A tryptophan sits in a loop on the surface of our target, a glutaredoxin from Actinomycetes. It has a tyrosine on one side and a lysine on the other, with acidic residues and arginines farther out. Facing it is a nanobody of 120 residues, numbered sequentially along its chain.

Here is the target: MHEVTVMTREGCHACADAISDVRRICAELGVSWSEQDVDADPELRAEYGDRIPVFLIDGVEHGYWKIEEDRFRRALAR

And here is the starting nanobody: QVQLVETGGGLVQAGGSLRLSCAASGNISSIDNMGWFRQAPGKQRELVAAILPGGNIYYADSVKGRFTISRDNTKGSVYLQMNSLKPEDTAVYYCAAVLTEDGDRPVFYWGRGTQVTVSS

Here is the predicted structure of the unmutated complex.
Amino acid sequence: MHEVTVMTREGCHACADAISDVRRICAELGVSWSEQDVDADPELRAEYGDRIPVFLIDGVEHGYWKIEEDRFRRALAR
Amino acid sequence: QVQLVETGGGLVQAGGSLRLSCAASGNISSIDNMGWFRQAPGKQRELVAAILPGGNIYYADSVKGRFTISRDNTKGSVYLQMNSLKPEDTAVYYCAAVLTEDGDRPVFYWGRGTQVTVSS
Repeated sequence: MHEVTVMTREGCHACADAISDVRRICAELGVSWSEQDVDADPELRAEYGDRIPVFLIDGVEHGYWKIEEDRFRRALAR
Repeated sequence: QVQLVETGGGLVQAGGSLRLSCAASGNISSIDNMGWFRQAPGKQRELVAAILPGGNIYYADSVKGRFTISRDNTKGSVYLQMNSLKPEDTAVYYCAAVLTEDGDRPVFYWGRGTQVTVSS
């Protein structure tokens, strides 16, 4: 069972669009997901803040900016 | 490694058009995502448009129908055609690229930025 994390920031429009895709696909596949505000932690802000939205699968960076649905589904099926 | 250089910025009246170009040099065969971000003074840098290797394209709602992103994979170039410009489009525009080499973590590269100023 995989776990998806989306690194985001408050007021980020691209992040909102990405969350919409993640929520839909994860619900269809029964996959757990969560949103992480990068500004809640200085280390997360330093690591991800300039690159948001960032998508992690099981803590490993999978993609950036926009969900590529087929690629994302394939990664979650493994 | 990759260097990104933006051109095409400038001063334009509202309703006008500009075309931004971003030339990549170096190991351009490793480039995956390319995109344009913008940052106005005192504001967060925001993603404006992106084009992914599979052909998926993202546009921010504020620019849909007015901006068009395209890329030339053989040259490692990305372009942003900006039509119907508004004063709220005023910002420094940054080209960005994500590179993934075999088995390595992705590396992000940023251009130096080009100023776009839209006067009313």

Nothing you will hear about is measured: the structures are predicted, and each effect comes from comparing one computed interface with another.

That tryptophan is the target's Trp65. At the outset it is surrounded by the binder's Asn33 in CDR1, Phe37 and Leu47 in the framework, Ala50 in CDR2, and Ala96, Val98 and Phe108 in CDR3. At each step, a script makes substitutions in the best design so far, which I'll call the parent.

We begin with N33W, flagged as a large predicted loss of affinity. The binder's Asn33 hydrogen-bonds to the backbone of the target's Tyr64 and rests against Trp65. With tryptophan there, the complex can't be placed reliably, so we have no new contacts to read. Perhaps the double ring is too bulky.

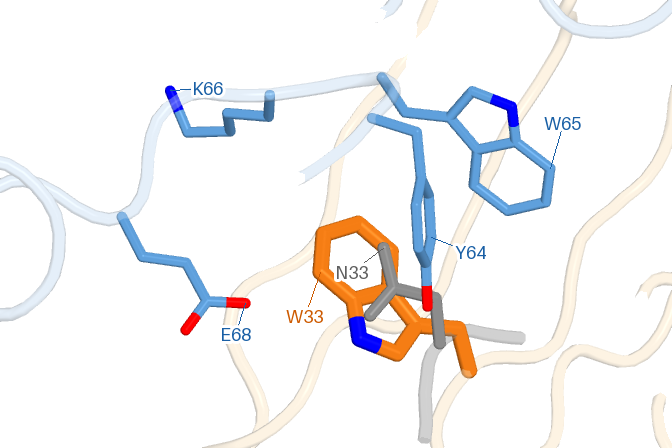
N33W beside the target's Tyr64, Trp65, Lys66 and Glu68, with the old side chain gray, the new one orange and target residues blue. Only one of the repeated predictions is pictured each time, with dashes for its possible hydrogen bonds; the description keeps to bonds found in a majority of the models.

Next is N33V. Judged against the parent, its modelled hold on the target is looser. Again the binding geometry is uncertain. Valine is close to asparagine in size but has no polar group to offer the target's Tyr64 backbone, which may be the trouble.

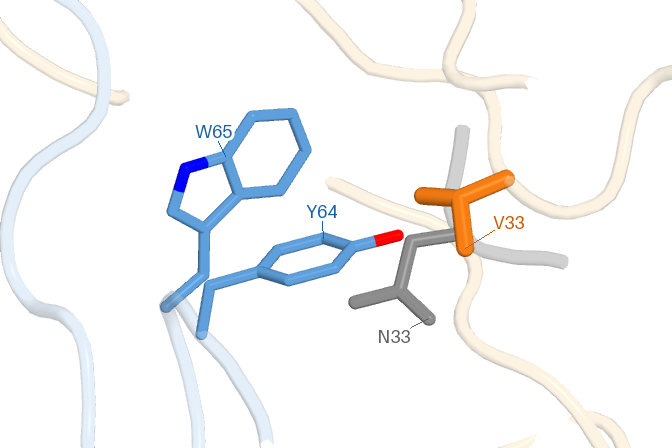
N33V with the target's Tyr64 and Trp65.

Introduced together into CDR2, G54L and I57V compromise the predicted affinity. Before and after, the binder's position 54 only grazes the target's Glu68, and position 57 only grazes Lys66. The contacts don't explain this loss.

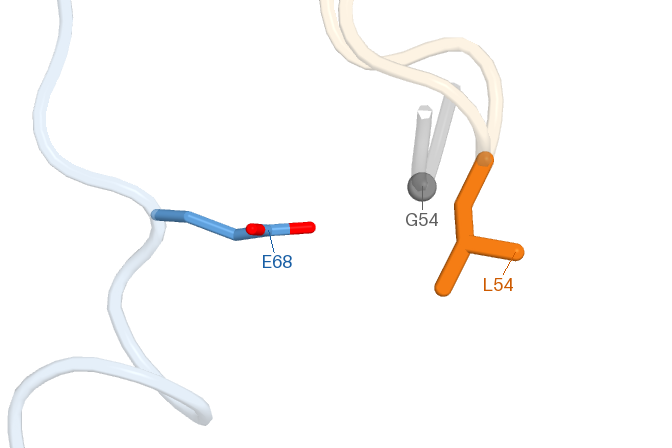
G54L near the target's Glu68.

There is reason to expect that V98R with R105Y, both in CDR3, makes binding much weaker. The binder's Val98 lies against the target's Tyr64 and Trp65, while its Arg105 forms salt bridges with the target's Glu47 and Glu61. The variant yields no dependable structure. Putting a charge against aromatic rings could be costly, and so could removing those salt bridges.

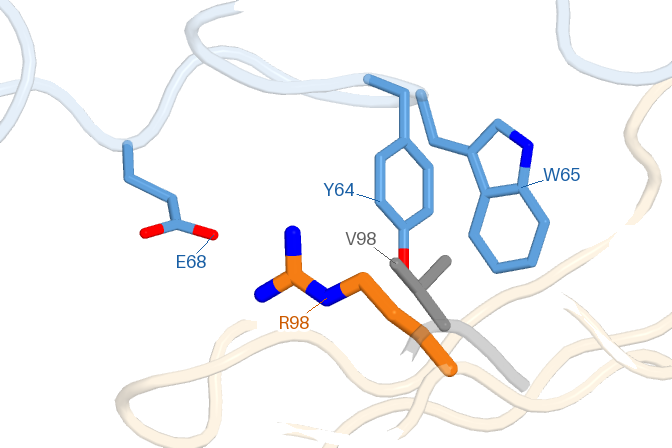
V98R with the target's Tyr64, Trp65 and Glu68.

Let's talk about G35R, in CDR1. It is predicted to hurt binding badly. The binder's Gly35 just brushes the target's Trp65, and with arginine the model finds no convincing arrangement. Glycine, having no side chain, probably leaves room that the target's ring needs.

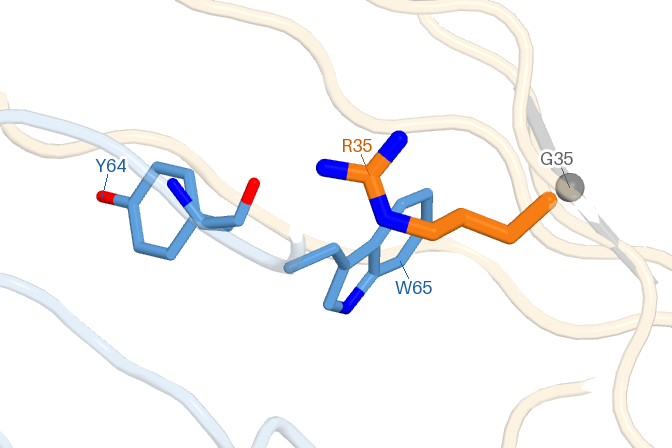
G35R laid onto the parent's pose, with the target's Tyr64 and Trp65.

The flag on N33P with L99A is a predicted drop in affinity. The binder's Pro33 still touches the target's Trp65, but the hydrogen bond to Tyr64 is gone, as is the contact between the binder's Val98 and Trp65. Position 99, in CDR3, has no lasting contact either way. The missing bond is a plausible cause, though Ala99 could affect the loop's shape.

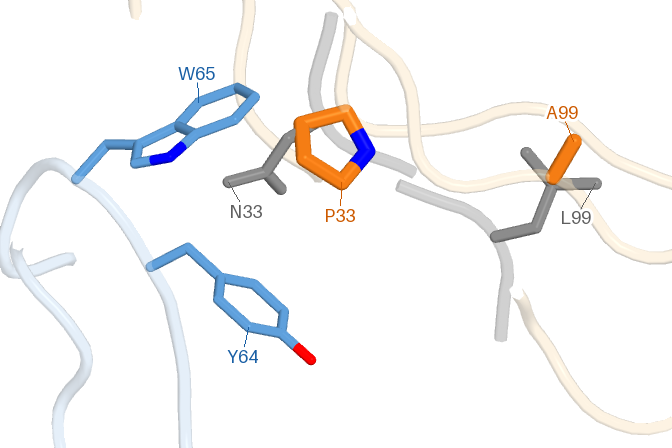
N33P and L99A, with the target's Tyr64 and Trp65.

With Y58M, in CDR2, the computed grip is looser than the parent's. The binder's Tyr58 lies against the target's Ala14, Asp17 and Lys66, and hydrogen-bonds to Asp17. Methionine has neither the ring nor the hydroxyl, which may be why the variant has no well-defined position on the target.

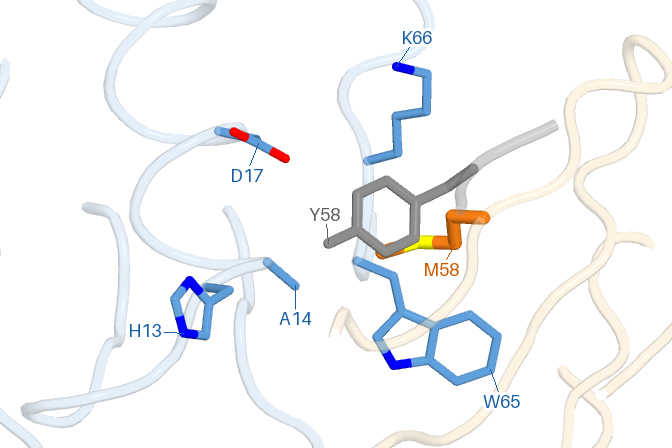
Y58M among the target's His13, Ala14, Asp17, Trp65 and Lys66.

Put N33Y and F108I into the binder, and the predicted affinity improves. The binder's Tyr33 keeps the hydrogen bond to the target's Tyr64 backbone and now leans on Tyr64 as well as Trp65. In CDR3, Phe108 touched the target's Arg51, Tyr64 and Trp65, whereas the smaller Ile108 meets Asp50 and Arg51. The backbone of the binder's Gly54 also gains a hydrogen bond to the target's Glu68. Tyrosine seems to combine a polar bond with aromatic packing, but we can't divide the credit. Both substitutions go into the new parent.

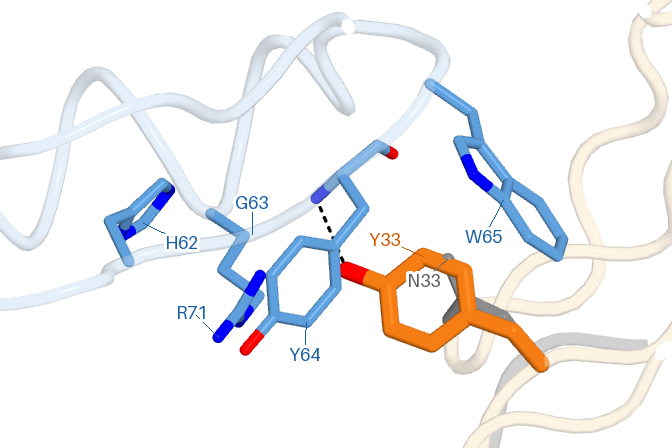
N33Y with the target's His62, Gly63, Tyr64, Trp65 and Arg71.

We can expect Y33D with G103D to make binding weaker. The binder's Asp33 stays against the target's Trp65 and gains a salt bridge with Arg71, but gives up both the bond and the packing with Tyr64. Position 103, in CDR3, makes no consistent contact before or after, and the binder shifts on the target. The salt bridge apparently doesn't repay what is lost.

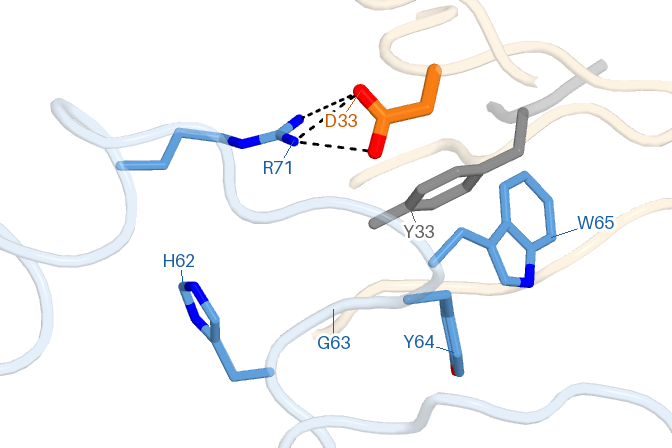
Y33D with the target's His62, Gly63, Tyr64, Trp65 and Arg71.

Now consider Y33N with E101L, a pair predicted to hurt binding severely. The binder's restored Asn33 bonds to the target's Tyr64 backbone and touches Trp65 and Glu68, but lacks the ring's packing against Tyr64. The binder's Gly54 and Tyr58 lose their bonds to the target's Glu68 and Asp17. Position 101, in CDR3, stays clear of the target. The hydrogen bond from position 33 may be insufficient alone, although Leu101 could act indirectly.

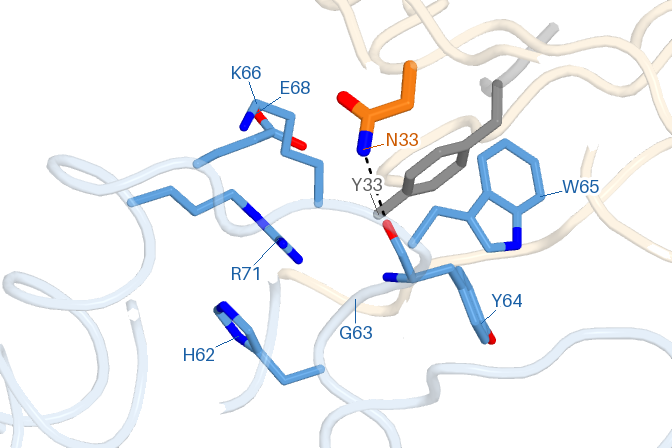
Y33N with the target's His62 through Lys66, Glu68 and Arg71.

Y33R with Y58W is flagged for a large fall in computed affinity. The binder's Arg33 keeps the backbone bond and forms a salt bridge with the target's Glu68, but it stops packing against Tyr64 and brings positive charge near Arg71. The binder's Trp58 retains most of tyrosine's contacts, including the bond to the target's Asp17. With Glu68 and Arg71 both within reach, either charge at position 33 may find an unwelcome neighbor.

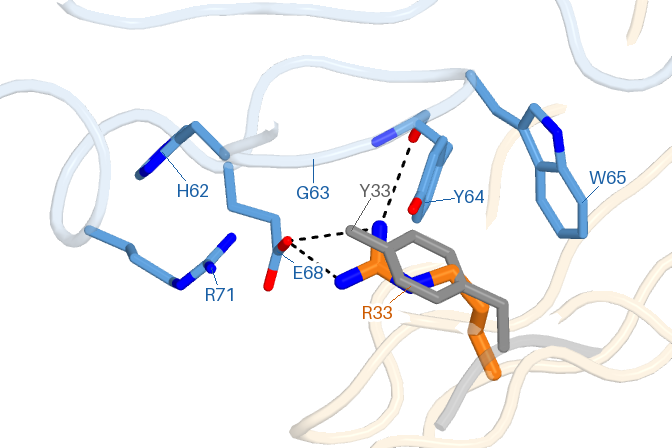
Y33R with the target's His62 through Trp65, Glu68 and Arg71.

Compared with the parent, the variant carrying G103D and P106A has a firmer predicted hold. The binder shifts, and CDR3 engages a strand and a helix of the target. Where Gly103 made no stable contact, Asp103 bonds through its backbone to the target's His62, rests against Arg71 and Arg74, and forms a salt bridge with Arg74. The binder's Pro106 simply touched the target's Tyr64. Ala106 keeps that contact and uses its backbone to hydrogen-bond to Tyr64 and to the backbone of the target's Glu61.

Remember that Asp103 found no partner when it came with Y33D. Replacing proline frees a backbone NH and relaxes the loop, which might let the aspartate reach the helix. Both substitutions are carried forward.

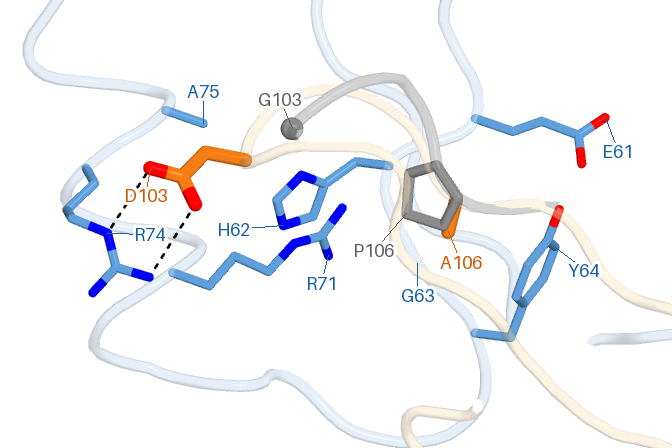
P106A and G103D, with the parent laid onto the variant's pose, beside the target's Glu61 through Tyr64, Arg71, Arg74 and Ala75.

Introducing Y33F and A106L leaves the modelled affinity heavily compromised. The binder's Phe33 lies against the target's Gly63, Tyr64 and Trp65, but without a hydroxyl it cannot bond to the Tyr64 backbone. The binder's Leu106 touches the target's Glu61 and Tyr64 yet loses alanine's hydrogen bonds, and the binder moves again. Leucine has a backbone NH too, so its bulk may be what keeps the loop off the strand.

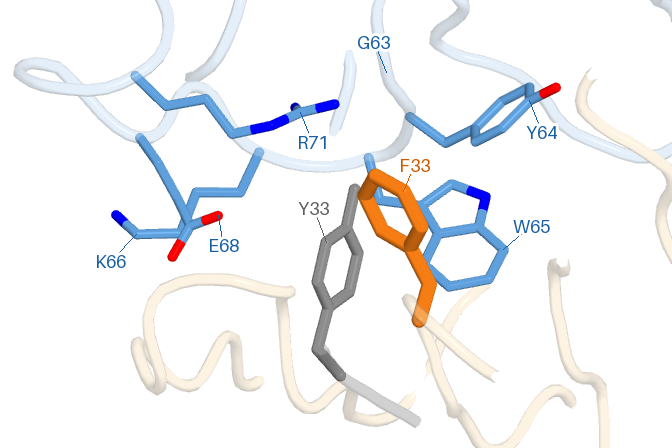
Y33F with the target's Gly63 through Lys66, Glu68 and Arg71.

The expectation for G35F with D104E is much weaker binding. The binder's Phe35 now presses on the target's Trp65, while its Phe37 loses contact with that ring. In CDR3, Asp104 had a salt bridge with the target's Arg78; the longer Glu104 pairs with Arg71 and Arg74 instead. Those new contacts look attractive, so I suspect crowding at position 35, as with arginine, though the pair can't prove it.

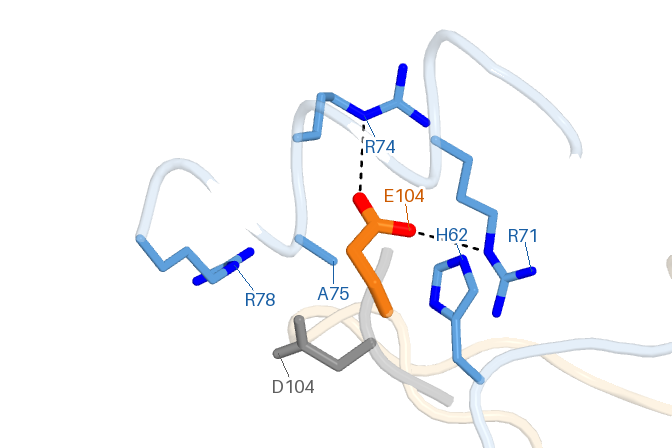
D104E with the target's His62, Arg71, Arg74, Ala75 and Arg78.

Let's turn to L52F, in CDR2. It is predicted to help binding. In this parent, the binder's Leu52 touches only the target's Lys66, and phenylalanine reaches Trp65 as well. The binder's Tyr33 also gains contact with the target's Glu68, and its Asn56 with Lys66. This substitution comes alone, so it earns the credit, probably because a flat ring covers more of the tryptophan and the lysine's hydrocarbon chain. Phe52 joins the parent.

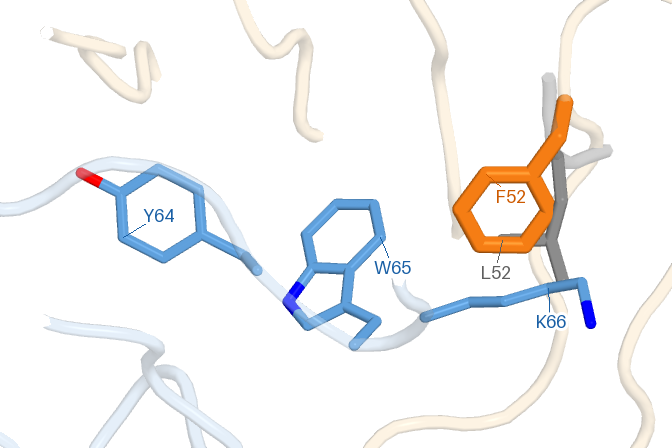
L52F with the target's Tyr64, Trp65 and Lys66.

For Y33D with V107S, the flag is a predicted loss of affinity. The binder's Asp33 again keeps the target's Trp65 and loses Tyr64, and this time it sits near the like charge of Glu68. Position 107, in CDR3, only skims Tyr64 as valine or serine. Both Y33D variants give up the ring and the backbone bond, which is the likeliest common cause.

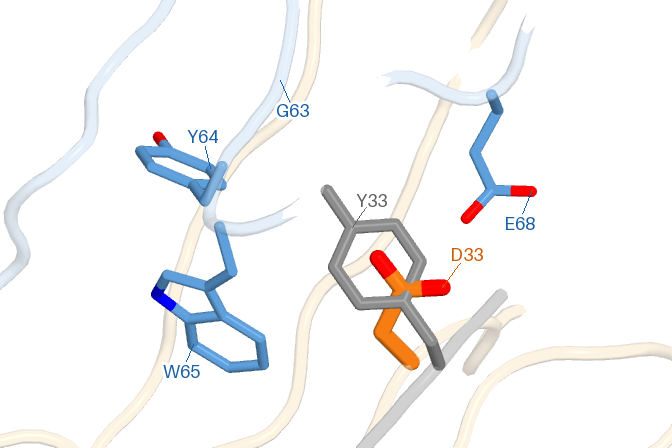
Y33D with the target's Gly63, Tyr64, Trp65 and Glu68.

With Y58H and I108L, the computed hold is about the same as the parent's. By now the binder's Tyr58 touches only the target's Ala14, and histidine does likewise. The binder's Ile108 has come to lie against the target's Arg51, Tyr64 and Trp65, and leucine matches that too. Similar side chains seem to do similar work here, and the parent stays.

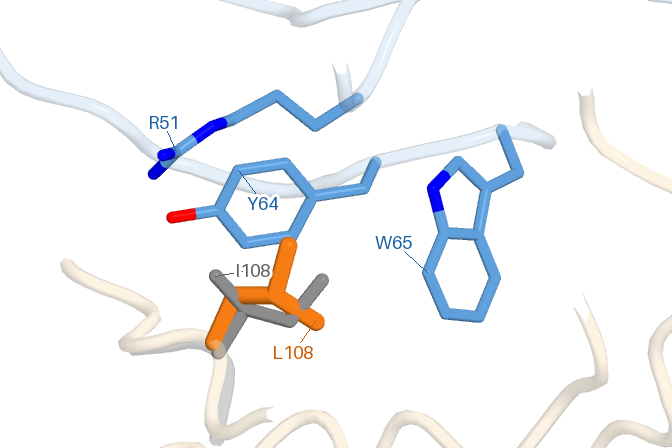
I108L with the target's Arg51, Tyr64 and Trp65.

There is reason to expect far weaker binding from T100Y with R105T, both in CDR3. The binder's Thr100 touched the target's Arg71; Tyr100 adds contact with His62 and a bond to its backbone. Thr105 stays against the target's Val60 but loses the backbone bond that Arg105 made to Arg71. The binder's Asp102 and Asp103 also lose their backbone bonds to Arg71 and His62. New salt bridges to Arg71 appear, but apparently don't make up for the disturbed network.

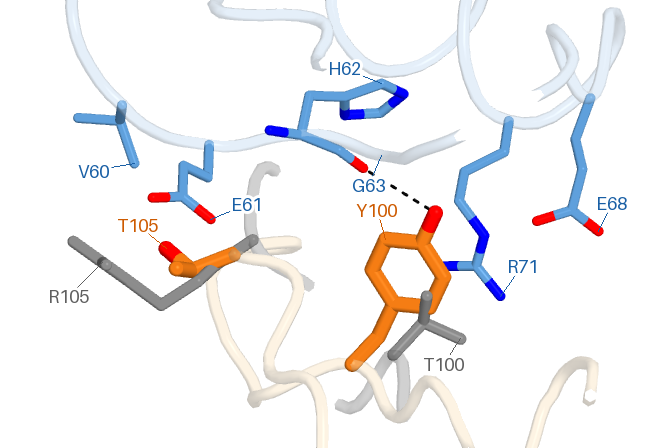
T100Y and R105T, with the target's Val60 through Gly63, Glu68 and Arg71.

The best design, then, carries N33Y, L52F, G103D, P106A and F108I. It is predicted to bind far better than the start, and its interface is modelled with confidence.

Here is its sequence: QVQLVETGGGLVQAGGSLRLSCAASGNISSIDYMGWFRQAPGKQRELVAAIFPGGNIYYADSVKGRFTISRDNTKGSVYLQMNSLKPEDTAVYYCAAVLTEDDDRAVIYWGRGTQVTVSS

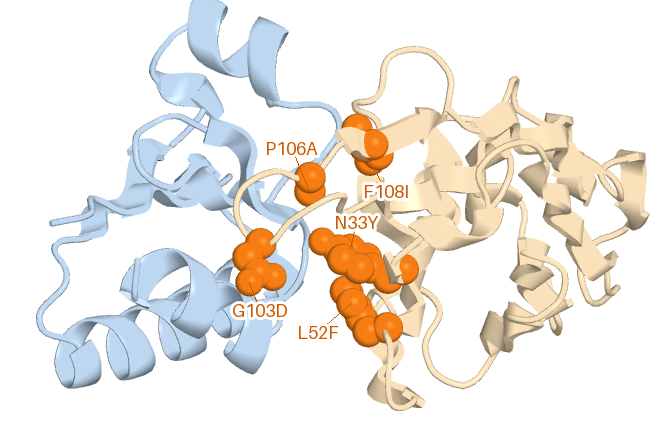
The final complex, with the target pale blue, the binder pale orange and side chains that differ from the start as orange spheres.

So what does this target want? The predictions favor a roomy, largely hydrophobic cradle around its Trp65, built from the binder's Phe37, Leu47, Ala50, Ala96 and Val98, with an aromatic ring at 52 and isoleucine or leucine at 108. At the binder's position 33 they favor tyrosine, which both packs against the target's Tyr64 and bonds to its backbone. In CDR3 they favor a small residue with a free NH at 106, beside the target's Glu61, and aspartates at 103 and 104, facing the target's Arg74 and Arg78.

They argue against bulk at the binder's positions 35 and 106, charge at 33, and changes that disturb the loop around Thr100 and Arg105, though much of that evidence comes from paired substitutions. And they warn us against trusting a new salt bridge when it comes at the cost of aromatic packing or backbone hydrogen bonds.